# Side-chain choices in a minibinder against an ASCH domain-containing protein

Target, an ASCH domain-containing protein from candidate-phyla bacteria: MIHELKLQPAPFNAITAGTKGIECRLYDEKRQQIQLGDTLIFKRNPELEQTISAEVIGLLRYPTFSALFADFSPQMFGGESVEALEKLIYSFYSKEDEAKFGVLGIRIRLVD

Starting binder, 89 residues: NLPRDRETLRKLADRIKDLGDRIKEKAGPSDDNAYNAGYAAFESREALKRGASAAEIKRLVREVRASVKYAERDLKQAERDYARRLANQ

Here is the predicted structure of the unmutated complex.
């Protein structure tokens, strides 16, 4: 199955550079459809003209973003530190929604 | 000039944040368009806080201005989808 995700330039560029290997989102109904071996097509916001294809090689279920960020180097998420990653992610996602849905870390491998 | 570009970016960050919040209200907390609007607001505000270079500020002004245009369209779509759900109740 193919899933399209829109990324801001910074995380998009980190994937292109090979330093970001995990994308994380709320584990809502849309993300629950992602399976191992599926293809992600990342599109670079805002023009959506640049794309990267990646294979899903891991699905990591966590109760919180903080727990996920603690288990890997921050660079794997495209961040400088756990603190910076937390400031970013909780600027958008509420703790209530995090508790309701949980968190998905999607491990990726670039496809040629 | 840099002071003007910084003020423009501040206003754009506030606008994209508002659009993202409105999209989230209609489309839900995990909507991709709401997520990316919020991300753009965060990046812009952090760049202002750390005193980013004139070149980075100007680039962000251009990028966020484009993002606002798309987010305005995304909000209209989210509102239409929401209205359709109510009509089907």
């Amino acid at each position: 199955m193919i899933h399209e995700l829109k990324l801001q330039p910074a995380p998009f560029n980190a994937i292109t550079a090979g330093t970001k290997g995990i994308e994380c989102r709320l584990y809502d109904e849309k993300r629950q459809q992602i399976q191992l071996g599926d293809t992600l097509i990342f599109k670079r916001n805002p023009e959506l003209e640049q794309t990267i294809s990646a294979e899903v090689i891991g699905l990591l279920r966590y109760p919180t973003f903080s727990a996920l960020f603690a288990d890997f180097s921050p660079q794997m998420f495209g961040g400088e530190s756990v603190e910076a990653l937390e400031k970013l992610i909780y600027s958008f996602y509420s703790k209530e929604d995090e508790a309701k849905f949980g968190v998905l870390g999607i491990r990726i491998r670039l496809v040629d | 000039n840099l002071p003007r570009d910084r003020e423009t970016l501040r206003k754009l960050a506030d606008r994209i944040k508002d659009l993202g919040d409105r999209i989230k209200e209609k489309a839900g907390p995990s909507d991709d368009n709401a997520y990316n609007a919020g991300y753009a607001a965060f990046e812009s505000r952090e760049a202002l806080k750390r005193g980013a270079s004139a070149a980075e500020i100007k680039r962000l002004v251009r990028e966020v201005r484009a993002s606002v245009k798309y987010a305005e369209r995304d909000l209209k779509q989210a509102e239409r989808d929401y209205a359709r759900r109510l009509a089907n109740q």

The site spans target strand residues such as Lys6 and Arg25, loops carrying Gln8, Asn45 and Pro46, and a helix bearing Leu88 and Phe92. The binder meets it mainly through helix 2 and the preceding loop, with support from helices 1 and 3. All structures here are modeled, and every effect on binding is a prediction rather than a measurement.

## 1. Glutamate 43 to isoleucine

Changing glutamate 43 to isoleucine leaves the binder's predicted hold about as it was. This helix 2 position loses its hydrogen bond to target Gln8, but binder Asn36 bonds to Gln8 instead, perhaps compensating. The starting design remains the current lead.

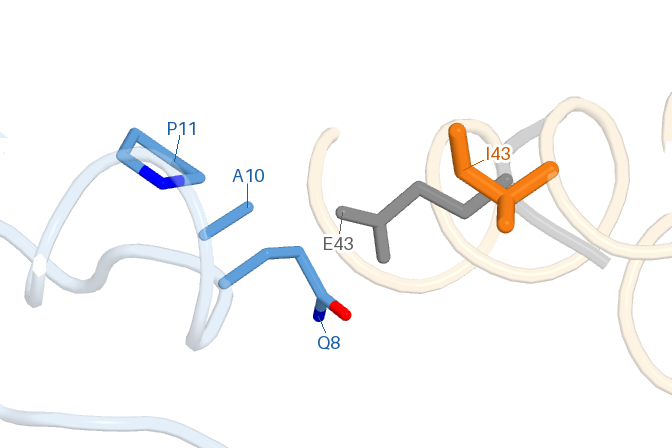
Glutamate 43 (gray) to isoleucine (orange), with target Gln8, Ala10 and Pro11 in blue. In every panel, a dashed line is a polar contact in that particular model; the text follows the consensus of the predictions, so the two can differ.

## 2. Serine 30 to asparagine, alanine 34 to valine

In silico, this variant's affinity is on par with the current lead's. In the binder's loop, Asn30 adds hydrogen bonds to target Leu26, Arg31 and Tyr93. However, position 34 loses steady contact with target Phe92, and binder Lys24 and Asn36 lose bonds to the target backbone. Gains and losses may cancel, and neither replacement is kept.

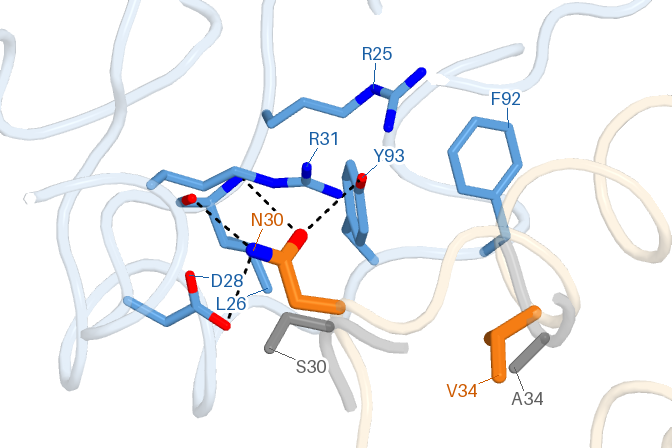
Serine 30 to asparagine and alanine 34 to valine, with target Leu26, Asp28 and Phe92.

## 3. Serine 30 to tyrosine, glycine 38 to phenylalanine

Modeling places this pair far below the current lead. Binder Tyr30 leaves target Asp28 for Asp97 and Phe101, while binder Pro29 loses Asp97. On helix 2, Phe38 rests against target Phe92. Either ring might be too bulky, but their effects cannot be separated.

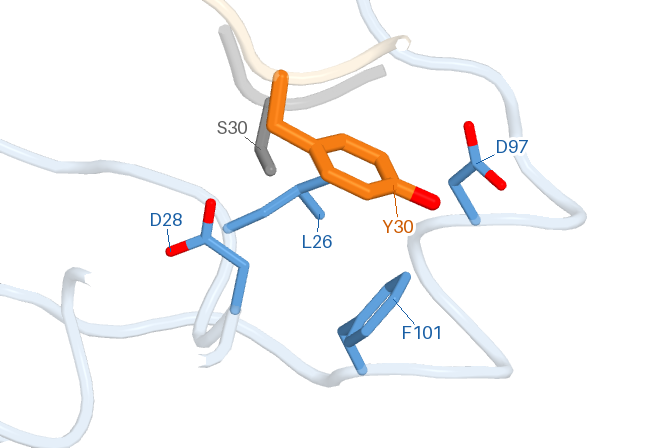
Serine 30 to tyrosine, with target Leu26, Asp28, Asp97 and Phe101.

## 4. Phenylalanine 42 to asparagine, glutamate 43 to methionine

This variant is expected to bind far more weakly than the current lead. Binder Asn42 retains target Leu88 and Ser91 but loses Lys87, and Met43 finds no lasting partner. Removing a broad nonpolar face and the neighboring hydrogen bond together may undermine this part of helix 2.

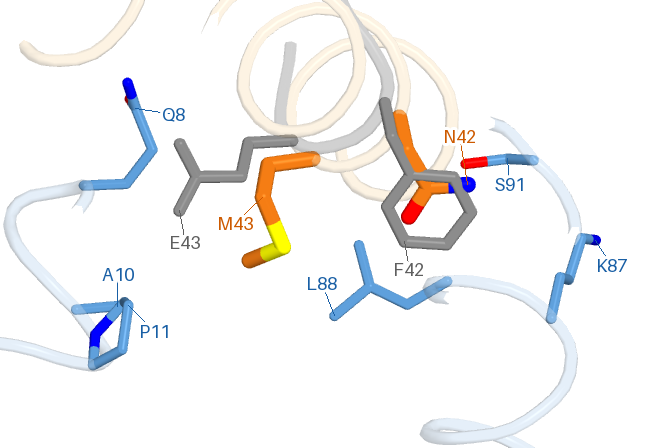
Phenylalanine 42 to asparagine and glutamate 43 to methionine, with target Gln8, Lys87 and Leu88.

## 5. Asparagine 36 to glutamine, tyrosine 39 to asparagine

These replacements make for a weaker predicted binder. The longer Gln36 extends its contacts to target Leu7 and Gln8, while the shorter Asn39 no longer reaches target Pro11. Losing the ring's packing may outweigh the gains, though neither change is tested alone.

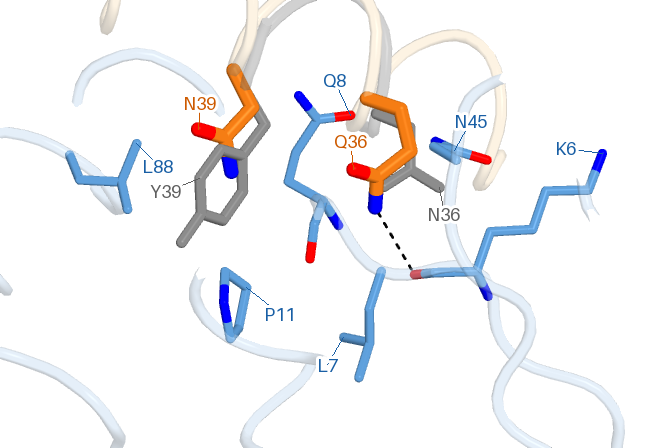
Asparagine 36 to glutamine and tyrosine 39 to asparagine, with target Leu7, Gln8 and Pro11.

## 6. Proline 29 to tyrosine, alanine 40 to threonine

Together these leave the modeled hold much looser than the current lead's. Binder Tyr29 adds contact with target Leu26, and Thr40 hydrogen-bonds to target Gln8, so the contacts do not explain the drop. Possibly the loop needs proline's rigidity.

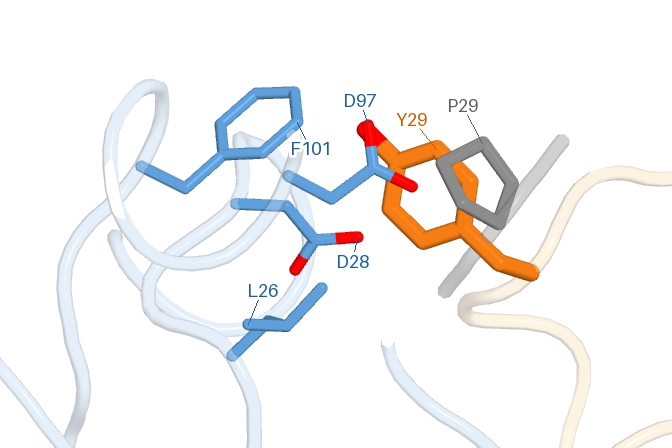
Proline 29 to tyrosine, with target Leu26, Asp97 and Phe101.

## 7. Glutamate 43 to phenylalanine

Computed affinity declines relative to the current lead. The ring trades the hydrogen bond to target Gln8 for contact with target Ala10. Isoleucine loses the same bond harmlessly, so the ring's bulk or shape is the likelier problem.

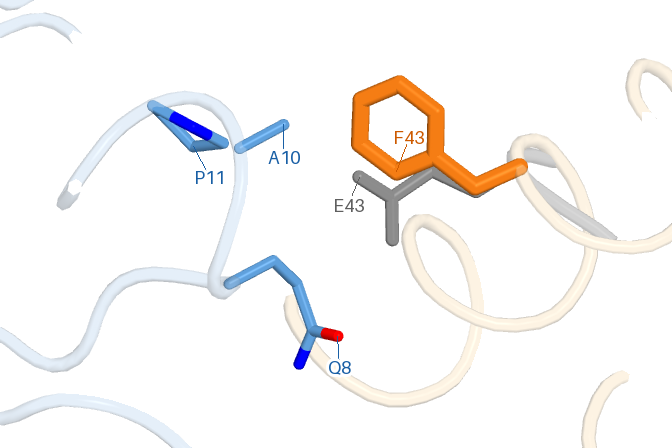
Glutamate 43 to phenylalanine, with target Gln8, Ala10 and Pro11.

## 8. Aspartate 32 to tyrosine

The calculation places this replacement level with the current lead, and it is not kept. Binder Asp32 forms salt bridges with target Arg25, Lys30 and Arg31. Tyrosine instead lies against target Leu5 and both arginines and hydrogen-bonds to Arg31, apparently a fair exchange for charge pairing.

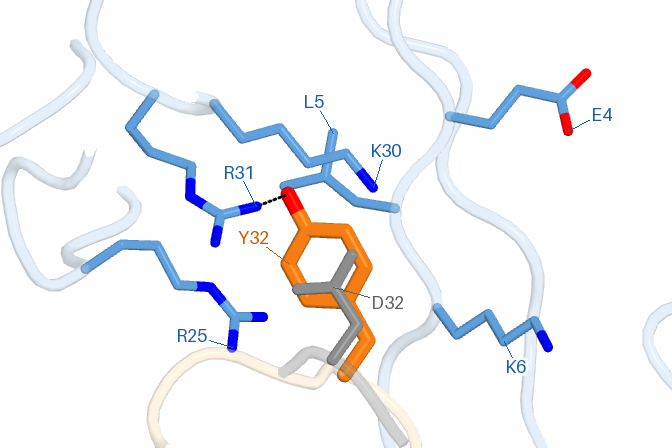
Aspartate 32 to tyrosine, with target Leu5, Arg25, Lys30 and Arg31.

## 9. Aspartate 31 to lysine

This variant is predicted to bind far more weakly than the current lead. Binder Asp31 only grazes target Phe92, and lysine makes no stable contact, yet binder Lys24 loses its hydrogen bond to the Phe92 backbone. Reversing the charge may unsettle the binder's loop or repel the target's nearby basic residues.

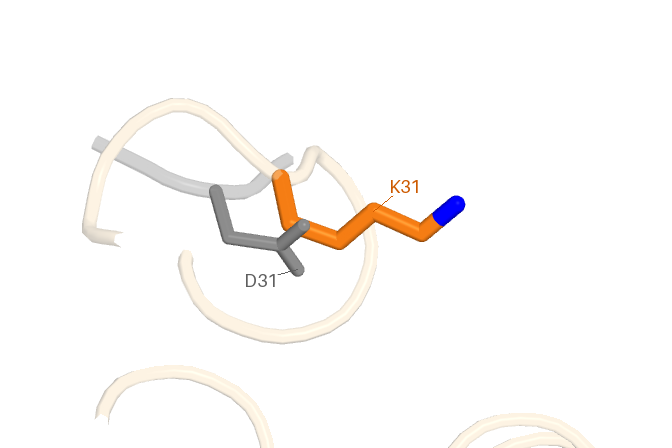
Aspartate 31 to lysine, with no target residue near enough to draw.

## 10. Asparagine 36 to tyrosine

Tyrosine here leaves the design a weaker binder in the model. The ring touches target Gln8, Asn45 and Pro46 but gives up both packing and hydrogen bonding with target Lys6. It may be too large to sit against that strand.

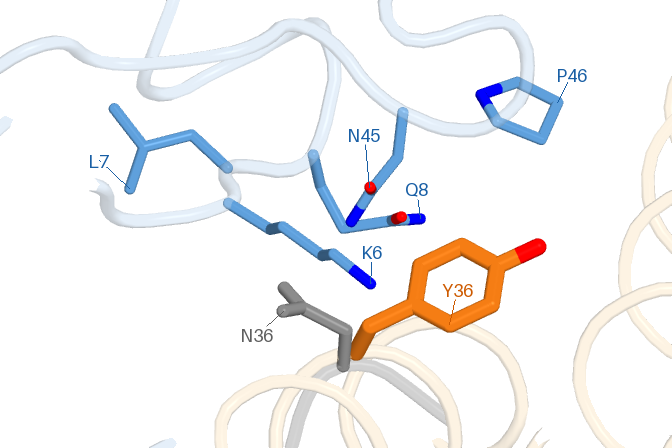
Asparagine 36 to tyrosine, with target Lys6, Gln8, Asn45 and Pro46.

## 11. Phenylalanine 42 to glutamine

This replacement leaves the predicted hold essentially unchanged and is not carried forward. Glutamine keeps target Leu88 and Ser91 but loses Lys87, while binder Lys17 gains a bond to the Ser91 backbone. The ring thus seems dispensable, and its loss alone is unlikely to explain trial 4.

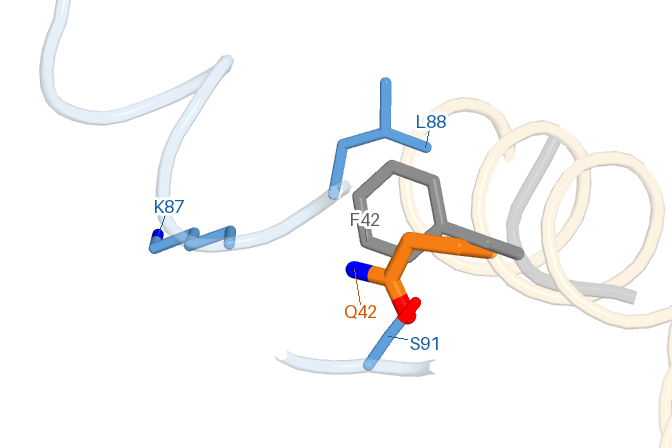
Phenylalanine 42 to glutamine, with target Lys87, Leu88 and Ser91.

## 12. Asparagine 36 to valine

In silico, affinity improves, and this variant becomes the current lead. Valine gives up the hydrogen bond to the target's Lys6 backbone but nestles against target Lys6, Asn45 and now Leu7. A compact nonpolar fit appears to be worth more here than that bond.

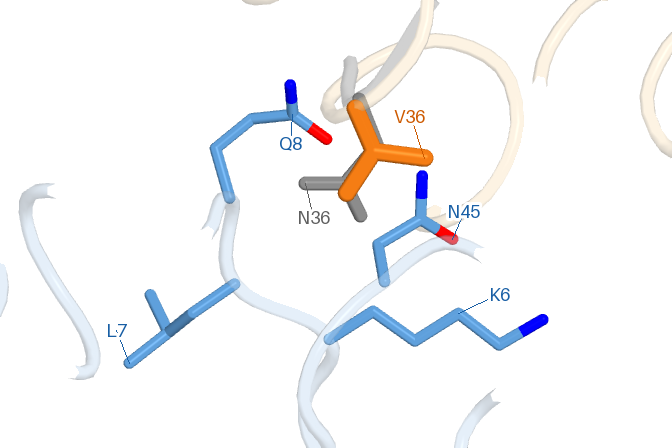
Asparagine 36 to valine, with target Lys6, Leu7, Gln8 and Asn45.

## 13. Glycine 38 to alanine

Modeling puts this variant level with the current lead, so glycine stays. The added methyl group turns a glancing touch on target Phe92 into packing. Meanwhile binder Asp32 trades its salt bridge with target Lys30 for a bond to the Lys6 backbone, with no evident net benefit.

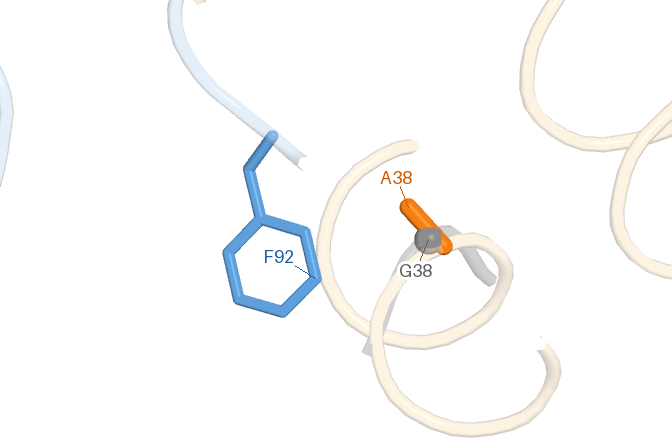
Glycine 38 to alanine, with target Phe92.

## 14. Tyrosine 70 to phenylalanine

Binding is expected to match that of the current lead, which stands. Either ring on helix 3 rests against target Pro46, suggesting that the hydroxyl contributes little.

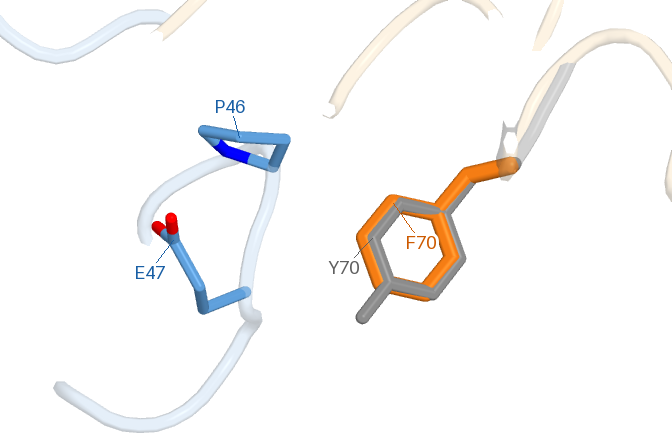
Tyrosine 70 to phenylalanine, with target Pro46 and Glu47.

## 15. Tyrosine 70 to lysine

Lysine makes the design a stronger predicted binder and joins Val36 in the current lead. Where tyrosine meets only target Pro46, the flexible chain runs along Asn45, Pro46 and Leu48 and hydrogen-bonds to Asn45. This wider grip presumably outweighs the like charge of nearby target Lys6.

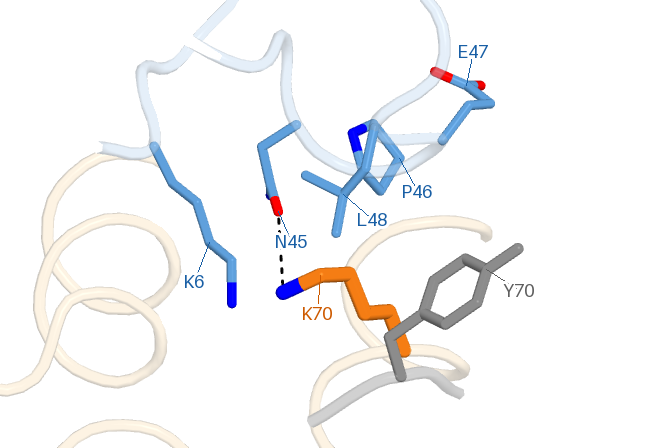
Tyrosine 70 to lysine, with target Lys6, Asn45, Pro46 and Leu48.

## 16. Serine 30 to glycine, tyrosine 35 to methionine

The pair tightens the modeled hold, and both enter the current lead. Binder Gly30 loses target Asp28 but keeps a backbone hydrogen bond to target Arg31. Binder Met35 retains target Phe92 while releasing Arg25 and Tyr93. Elsewhere, target Lys6 gains packing from binder Asn33 and is no longer close to the charge of binder Lys70. The binder may settle better overall, but neither replacement can take sole credit.

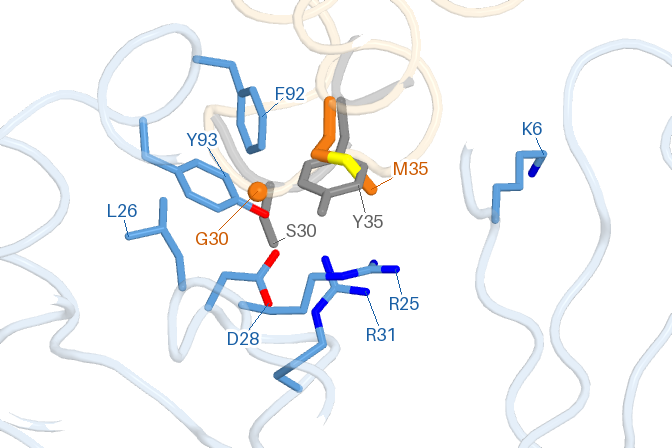
Serine 30 to glycine and tyrosine 35 to methionine, with target Asp28, Arg31, Phe92 and Tyr93.

## 17. Valine 36 to tyrosine

Computed affinity falls sharply relative to the current lead. Valine touches target Lys6, Leu7, Gln8 and Asn45, whereas tyrosine keeps only Asn45, and binder Lys70 loses its grip on that residue. As in trial 10, the ring seems too large.

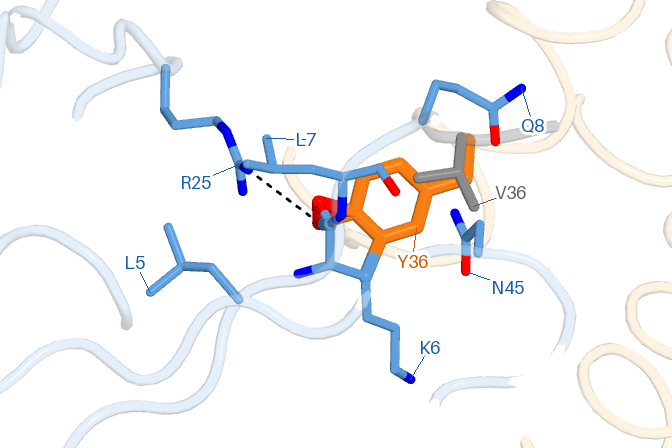
Valine 36 to tyrosine, with target Lys6, Leu7, Gln8 and Asn45.

## 18. Glutamate 43 to glutamine

The prediction places this replacement level with the current lead, so glutamate stays. Glutamine loses the hydrogen bond to target Gln8 and merely brushes target Ala10, again suggesting that this bond is optional.

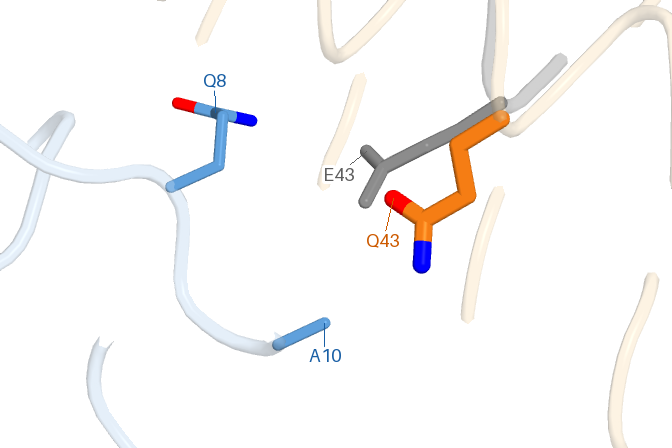
Glutamate 43 to glutamine, with target Gln8 and Ala10.

## The best design and what the target favors

The best design comes from trial 16. It carries Gly30, Met35, Val36 and Lys70 and is predicted to bind far better than the starting design, through a confidently modeled interface.

Final binder: NLPRDRETLRKLADRIKDLGDRIKEKAGPGDDNAMVAGYAAFESREALKRGASAAEIKRLVREVRASVKKAERDLKQAERDYARRLANQ

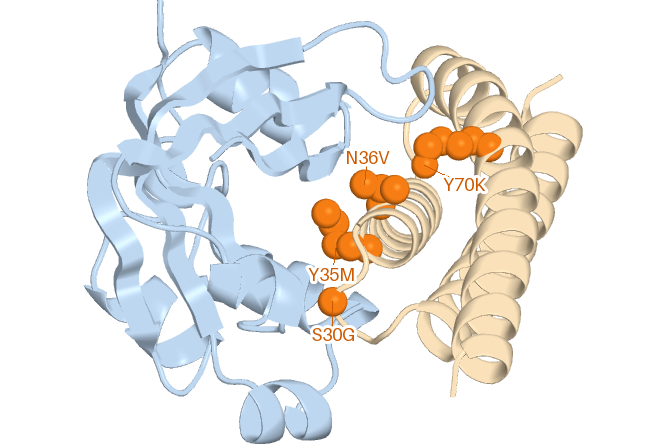
The final complex, with the target in pale blue, the binder in pale orange and the changed side chains as orange spheres.

The predictions favor a compact nonpolar residue at binder position 36, against target Lys6 through Gln8, and a long, flexible hydrogen-bond donor at 70, along the target's Asn45 loop. They also favor glycine at 30 combined with methionine at 35, the latter resting on target Phe92.

Around these, binder Tyr39 and Phe42 cover the region of target Leu88, binder Pro29 meets target Leu26, Asp97 and Phe101, and binder Asp32 pairs with target Arg25 and Arg31. The models tolerate tyrosine at 32, glutamine at 42, and isoleucine or glutamine at 43.

The predictions argue against tyrosine at 36, phenylalanine at 43 and lysine at 31. They also disfavor the binder pairs Tyr30 with Phe38, Asn42 with Met43, Gln36 with Asn39, and Tyr29 with Thr40, although blame within each pair is unresolved. On this target, how a side chain fits appears to matter more than how many contacts it adds.